Biochemist: The target is a toxin from Sphingomonas, or possibly one domain of it, and the binder is a nanobody, with each chain numbered sequentially rather than by an antibody scheme.

Target sequence: MKAIVRLPRAIADLDDIWYYIAQDNPDAAFRTVQRISEATARLRDHPFSGPALEETEFRTISAPPYTIYYKVTDRSVLIVRVLHSARDVRRVSFD

Starting nanobody: QVQLVESGGGLVQPGRSLRLSCAASGYTFSTYTMAWYRQAPGKQRELVASIRRNGSTRYADSVKGRFTISRDNGKNTVYLQMNSLKPEDTAVYYCNVIVAPYWGQGTQVTVSS

A model of the two together, with the target as the first chain:
């Protein structure tokens, strides 16, 4: 079982998602972040369940309408980004 | 993981003030948005106030001008200063780390004659 670690950009992504939704619907903002957290938590036991992103060391899982980008280490699953699935990934920084 | 402990609740008369504290134990407190929610019996939980890592704040309309959220990153603590309390403010108050999310167990605030 691996630890889930959210990297600084993923934390900022999640905060922006919450903030955007909460302007109109704070309860929906909470539910959305909770749903993303639940999807992420499944990686503790199934760290390789998400498909690999070709030509990178990252993997993805879905929490619609968001895609969670992550990397697996010996002890951890590193959550790198959480982005809207319509986002053009060629323009995204993973660092 | 982060643990959150709320304190400062109590029974007070209308018009009085209380200051709630939420002590967080965790390595990355300064990177999180913190919020206060409240829930009265039989009602839905509602957002009261939030404070982002850059210090920007938001308030529910029902508490604007009366409540102030603040944070002390050196003490890993978020505060809610509640002035001009009304019976309608009676609730259990919870602090929350938005992104993960983590909740405390809550502190009761009762505003009554």
């Amino acid at each position: 079982m691996k630890a889930i670690v959210r990297l600084p950009r993923a934390i900022a992504d999640l905060d922006d998602i919450w903030y955007y939704i909460a302007q109109d619907n704070p309860d929906a903002a909470f539910r959305t972040v909770q749903r993303i957290s639940e999807a992420t938590a499944r990686l503790r036991d199934h760290p390789f369940s998400g498909p690999a992103l070709e030509e990178t060391e990252f993997r993805t899982i879905s929490a619609p309408p968001y895609t969670i980008y992550y990397k697996v280490t010996d002890r951890s699953v590193l959550i790198v980004r959480v982005l809207h699935s319509a986002r053009d990934v060629r323009r995204v920084s993973f660092d | 993981q982060v643990q959150l402990v709320e304190s400062g609740g109590g029974l007070v008369q209308p018009g009085r003030s209380l200051r709630l504290s939420c002590a967080a134990s965790g390595y990355t407190f300064s990177t999180y948005t913190m919020a206060w929610y409240r829930q009265a019996p039989g009602k839905q939980r509602e957002l009261v106030a939030s404070i982002r890592r850059n210090g920007s704040t938001r308030y529910a309309d029902s508490v604007k001008g009366r409540f102030t959220i603040s944070r002390d990153n050196g003490k890993n603590t978020v505060y809610l200063q509640m002035n001009s309390l009304k019976p309608e403010d009676t609730a259990v108050y919870y602090c929350n780390v938005i992104v993960a999310p983590y909740w405390g167990q809550g502190t009761q605030v009762t505003v009554s004659s």

Where does the nanobody sit?

Structural biologist: On a mostly helical surface of the toxin, which offers the aromatic Trp18, Tyr19 and Phe30 alongside the acidic Asp15 and Asp16. The structures and binding outcomes are all predictions, with no measurements behind them. Each variant is made from and compared with the template, the best design so far.

Biochemist: What does A100Y do in CDR3?

Structural biologist: Predicted affinity rises, and this becomes the template. Ala100 only grazes the toxin's Arg6 and Ser37, and Tyr100 finds no lasting contact, so the contacts don't explain the gain.

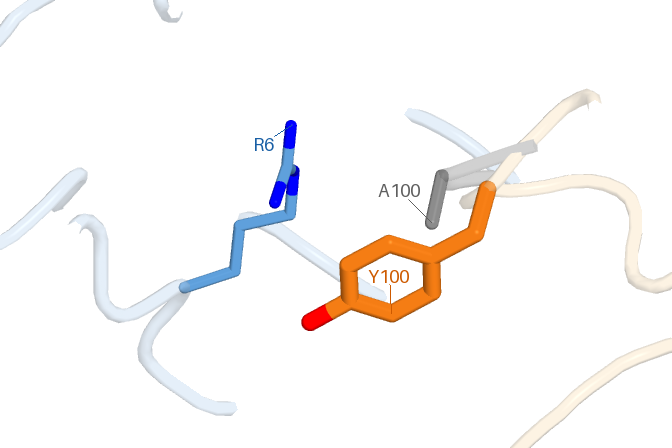
A100Y is shown near the toxin's Arg6, with the old side chain gray, the new one orange and target residues blue. These views use one predicted model apiece and draw its polar contacts as dashes; the discussion ignores those that don't recur across predictions.

Biochemist: And Y100W with P101H, in the same loop?

Structural biologist: Predicted affinity falls, so the template stays. Trp100, like the tyrosine, has no stable partner. Pro101 rests against the toxin's Phe30 and Gln34; His101 keeps both, reaches Val33 and hydrogen-bonds to the Gln34 backbone. Proline's rigidity may be worth more than those additions, though either mutation could be responsible.

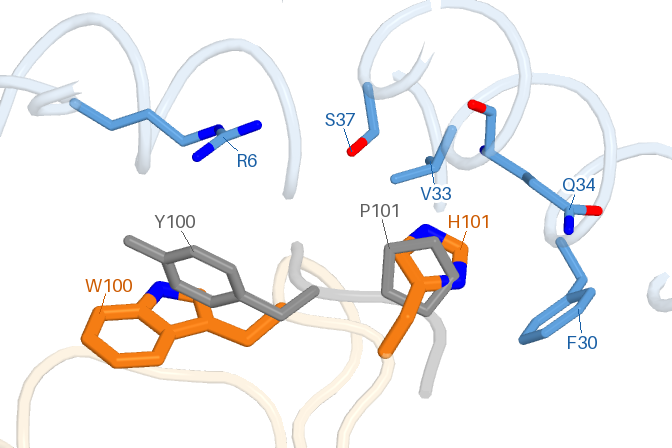
Y100W and P101H are shown with the toxin's Arg6, Phe30, Val33 and Gln34.

Biochemist: What about Y32R in CDR1, together with P101K?

Structural biologist: The pair is dropped, because predicted affinity falls. Tyr32 lies against the toxin's Ile11, whereas Arg32 settles on nothing. Lys101 keeps the toxin's Phe30 but loses Gln34. Flexible, charged side chains may be poor substitutes for rings beside these largely nonpolar partners.

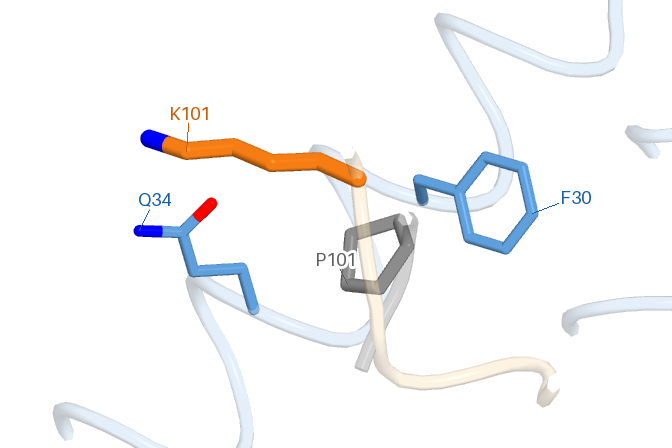
P101K is shown by the toxin's Phe30 and Gln34, with the old binder laid onto the new pose.

Biochemist: How does R52L in CDR2 fare with I98F in CDR3?

Structural biologist: Predicted affinity falls sharply, and no reliable binding arrangement emerges. In the template, Arg52 forms a salt bridge with the toxin's Asp15, and Ile98 leans on its Trp18. Leucine cannot pair with a charge, and phenylalanine may be too bulky beside the tryptophan, but this variant cannot separate the two effects.

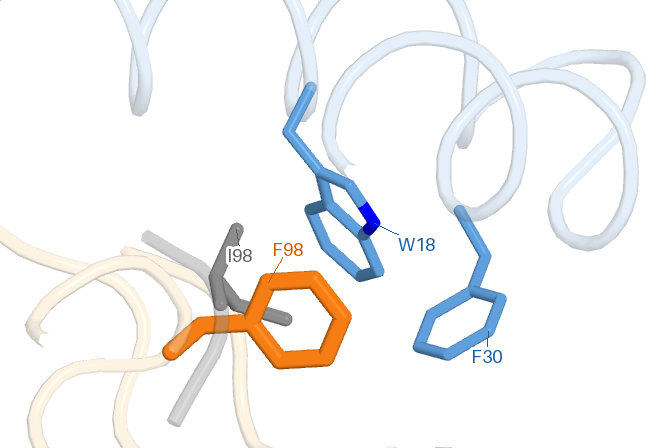
I98F is shown beside the toxin's Trp18 and Phe30.

Biochemist: What happens with N96V, at the base of CDR3?

Structural biologist: Predicted affinity holds about level, and the template keeps Asn96. Both side chains touch the toxin's Phe30, which suggests that this contact doesn't depend on the polar amide.

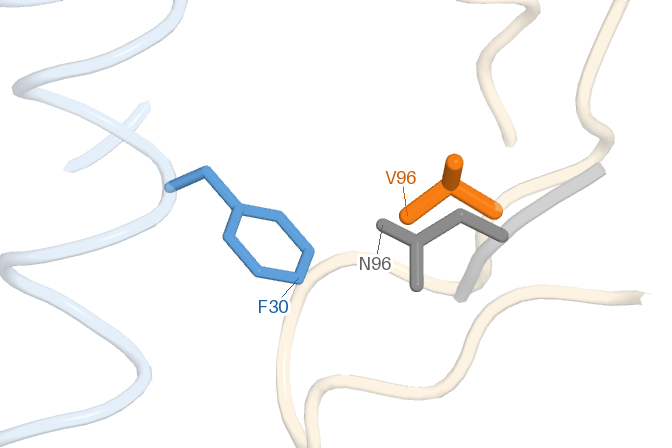
N96V is shown next to the toxin's Phe30.

Biochemist: And T33F in CDR1, combined with N96L?

Structural biologist: Here predicted affinity falls. Thr33 hydrogen-bonds to the toxin's Asp15 and touches Trp18, while Phe33 merely lies against Asp15. Leu96 keeps the toxin's Phe30 and adds Trp18. Elsewhere, the binder's Ile98 and Val99 pick up the toxin's Val33 and Arg6, respectively, and the Tyr100 backbone bonds to the toxin's Ser37. Trading a hydroxyl for a nonpolar ring beside a carboxylate plausibly costs more than all this repays.

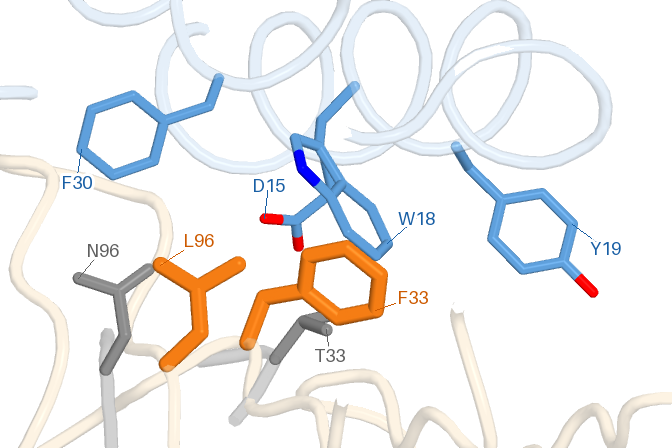
T33F and N96L are shown among the toxin's Asp15, Trp18, Tyr19 and Phe30.

Biochemist: What comes of Y32I with S50Y in CDR2?

Structural biologist: Predicted affinity is essentially unchanged, so neither is kept. Ile32 covers the toxin's Ile11 as tyrosine does. Ser50 touches the toxin's Trp18, and Tyr50 extends to Tyr19 too. The binder's Thr33 gains a backbone hydrogen bond to the toxin's Asp15, but Arg58, in CDR2, stops resting on Tyr19. The gains and losses may cancel.

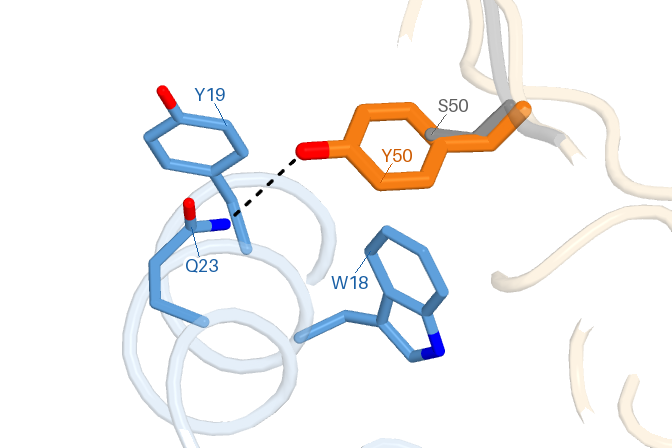
S50Y is shown with the toxin's Trp18, Tyr19 and Gln23.

Biochemist: What does I98L do by itself?

Structural biologist: It brings a steep fall in predicted affinity. Ile98 contacts the toxin's Trp18, and Leu98 touches Leu14 and Asp15 as well. The two are isomers, so shape is the likely issue. Isoleucine branches at the beta carbon, next to the backbone; leucine branches farther out, where it may crowd the helix and its aspartate.

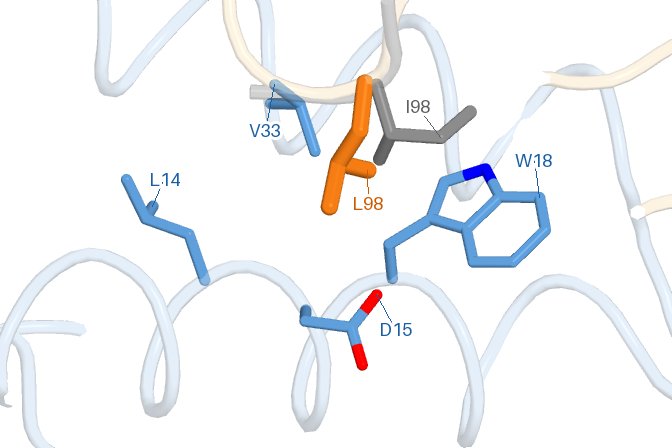
I98L is shown among the toxin's Leu14, Asp15, Trp18 and Val33.

Biochemist: How about Y100E with P101A?

Structural biologist: Predicted affinity falls. Glu100 makes a salt bridge with the toxin's Arg6, where tyrosine has no steady partner, but Ala101 loses proline's contact with the toxin's Phe30 and only brushes Gln34. A salt bridge competes with water, and it may not make up for the lost packing and loop stiffness.

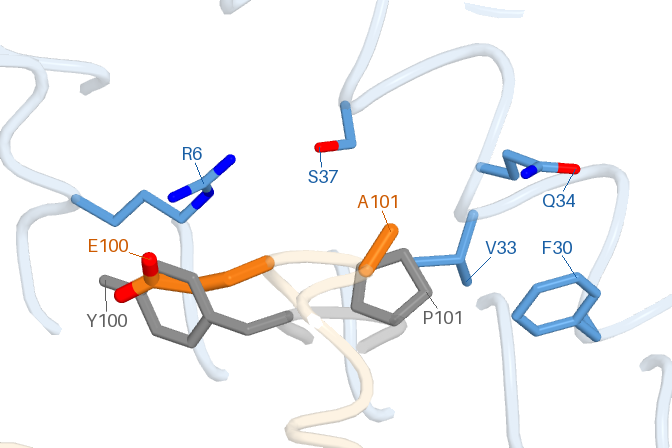
Y100E and P101A are shown with the toxin's Arg6, Phe30 and Gln34.

Biochemist: And V99A with Y100W?

Structural biologist: Again predicted affinity falls, leaving A100Y as the template's only mutation. Val99 skims the toxin's Leu14 and Val33, whereas Ala99 sits against Ile11 and Leu14. Trp100 gains contact with the toxin's Arg6, the nanobody shifts, and its Arg58 adds a hydrogen bond to the toxin's Tyr19. These contacts don't account for the loss.

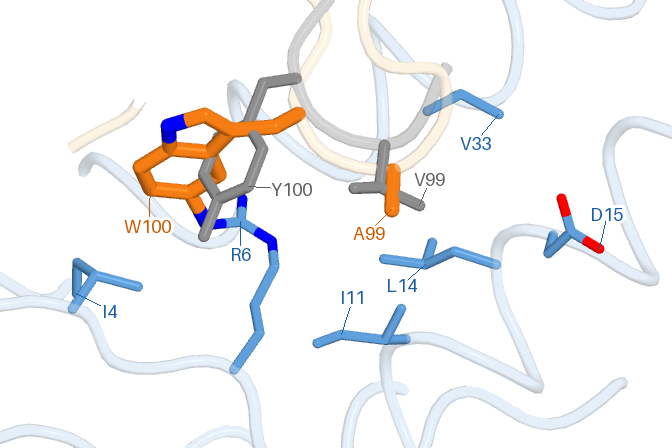
V99A and Y100W are shown near the toxin's Arg6, Ile11, Leu14 and Val33.

Biochemist: What about I98V with V99T?

Structural biologist: Predicted affinity rises, and both join the template. Val98, smaller than isoleucine but still beta-branched, stays on the toxin's Trp18. Where Val99 makes only glancing contact, Thr99 nestles against the toxin's Ile11, Leu14 and Asp15, and its backbone hydrogen-bonds to Arg6. The binder's Thr33 also gains a backbone bond to Asp15. The loop seems better seated, perhaps because threonine suits a partly polar patch, though neither mutation can be credited alone.

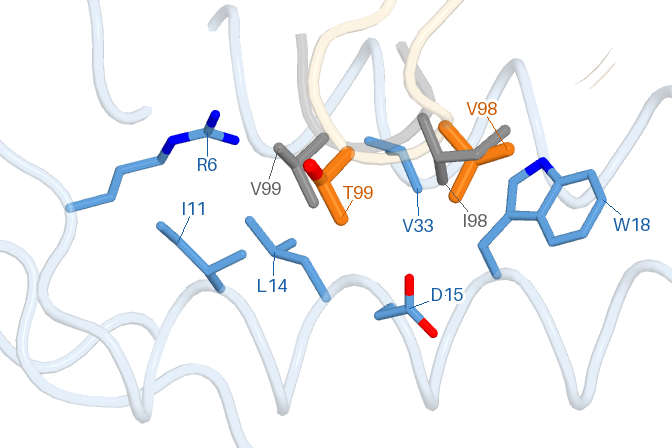
I98V and V99T are shown with the toxin's Arg6, Ile11, Leu14, Asp15 and Trp18.

Biochemist: How does R58V with V98Y compare?

Structural biologist: Predicted affinity falls a long way, and the nanobody can't be placed with confidence. In the template, Arg58 lies along the toxin's Tyr19 and Gln23 and hydrogen-bonds to the Tyr19 backbone, which valine's side chain cannot do. Tyr98 also puts a large ring where valine meets the toxin's Trp18. Either change could contribute.

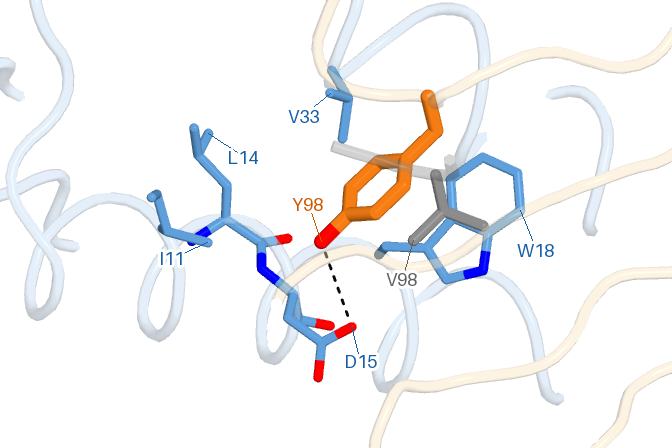
V98Y is shown among the toxin's Ile11, Leu14, Asp15, Trp18 and Val33.

Biochemist: What does R52I do alone?

Structural biologist: There is a large fall in predicted affinity. Arg52 forms salt bridges with the toxin's Asp15 and Asp16 and lies against Tyr19; Ile52 holds none of them. The nanobody moves, its Ala35 and Tyr37 meeting the toxin's Trp18 while its Tyr32 and Thr33 lose contacts. I infer that the charge pairing helps anchor the whole orientation.

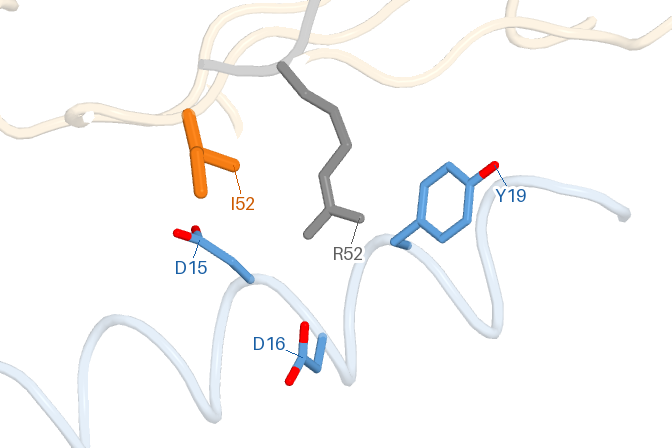
R52I is shown by the toxin's Asp15, Asp16 and Tyr19.

Biochemist: And Y32N with S50F?

Structural biologist: With this pair predicted affinity rises, so the template takes both. Phe50 spans the toxin's Trp18 and Tyr19, where serine reaches only Trp18. Asn32 gives up tyrosine's packing on the toxin's Ile11, just grazing it and Asp15, and the binder's Arg58 loses its bond to the Tyr19 backbone and its packing on Tyr19 and Gln23. Aromatic packing may outweigh those losses, but Tyr50 reaches the same rings without a gain, so the missing hydroxyl, position 32 or the altered CDR3 may matter.

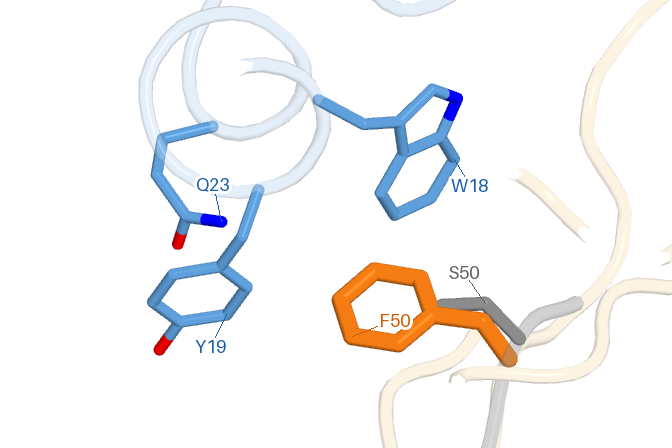
S50F is shown with the toxin's Trp18, Tyr19 and Gln23.

Biochemist: What about Y27S in CDR1 with Y102W in CDR3?

Structural biologist: Predicted affinity hardly moves, and the template stays. Position 27 has no lasting contact either way. Trp102 loses tyrosine's hydrogen bond to the toxin's Ser37, suggesting that this bond contributes little.

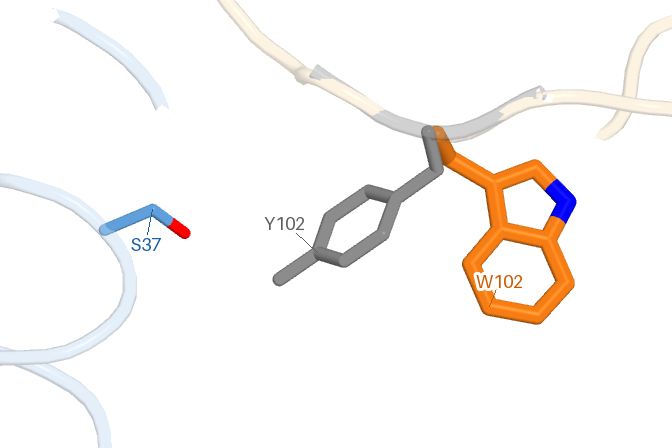
Y102W is shown near the toxin's Ser37.

Biochemist: What does V98W do?

Structural biologist: Predicted affinity falls steeply. Val98 fits against the toxin's Trp18, but with Trp98 no convincing complex forms. As a single mutation, it supports the idea that this position has no room for an aromatic ring.

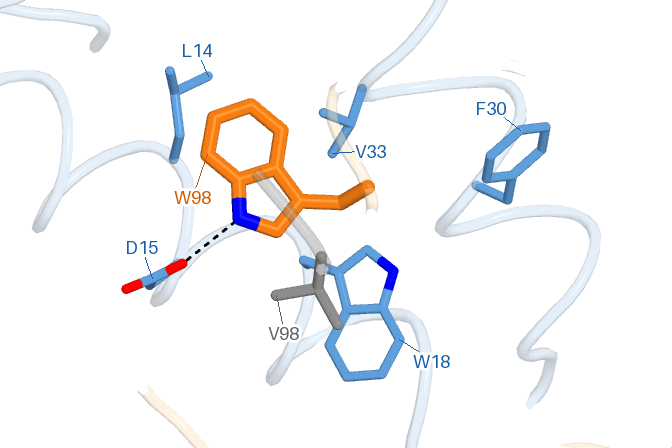
V98W is shown among the toxin's Leu14, Asp15, Trp18, Phe30 and Val33.

Biochemist: Which design comes out best overall?

Structural biologist: The one carrying Y32N, S50F, I98V, V99T and A100Y. Its predicted affinity is far above the starting nanobody's, and its interface is modelled with confidence.

Final nanobody: QVQLVESGGGLVQPGRSLRLSCAASGYTFSTNTMAWYRQAPGKQRELVAFIRRNGSTRYADSVKGRFTISRDNGKNTVYLQMNSLKPEDTAVYYCNVVTYPYWGQGTQVTVSS

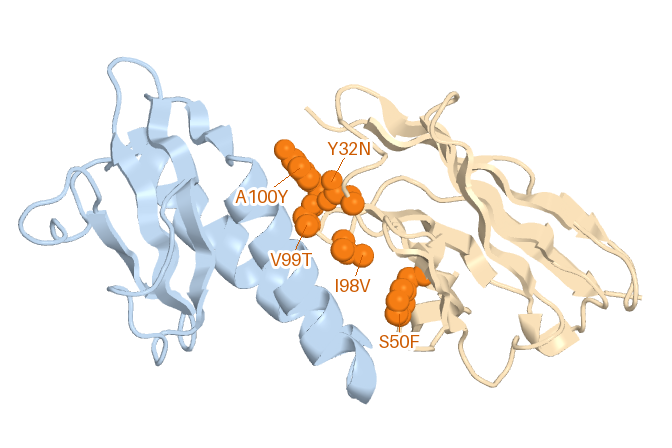
The whole final complex is shown with the toxin pale blue, the nanobody pale orange and the side chains that differ from the start as orange spheres.

Biochemist: So what does this target want from a binder?

Structural biologist: The predictions favor polar partners for its acidic patch: arginine at binder position 52 for the toxin's Asp15 and Asp16, and probably a small hydrogen-bond donor such as threonine at 33. Against the toxin's Trp18, they favor a compact, beta-branched valine or isoleucine at 98.

On the less certain evidence of paired mutations, they favor threonine at 99 against the toxin's Leu14 and Asp15, phenylalanine at 50 across its Trp18 and Tyr19, and proline at 101 on its Phe30 and Gln34. Tyrosine at 100 helps for unclear reasons and ends up against the toxin's Arg6. From the binder's framework, Leu47 covers the toxin's Trp18 and Pro26, and Trp103 meets its Phe30.

The predictions argue most strongly against a hydrophobic replacement for Arg52, and against leucine or an aromatic ring at 98. Every variant that replaces Pro101 also fares worse. Extra contacts alone are a poor guide, since several variants add them while predicted affinity falls.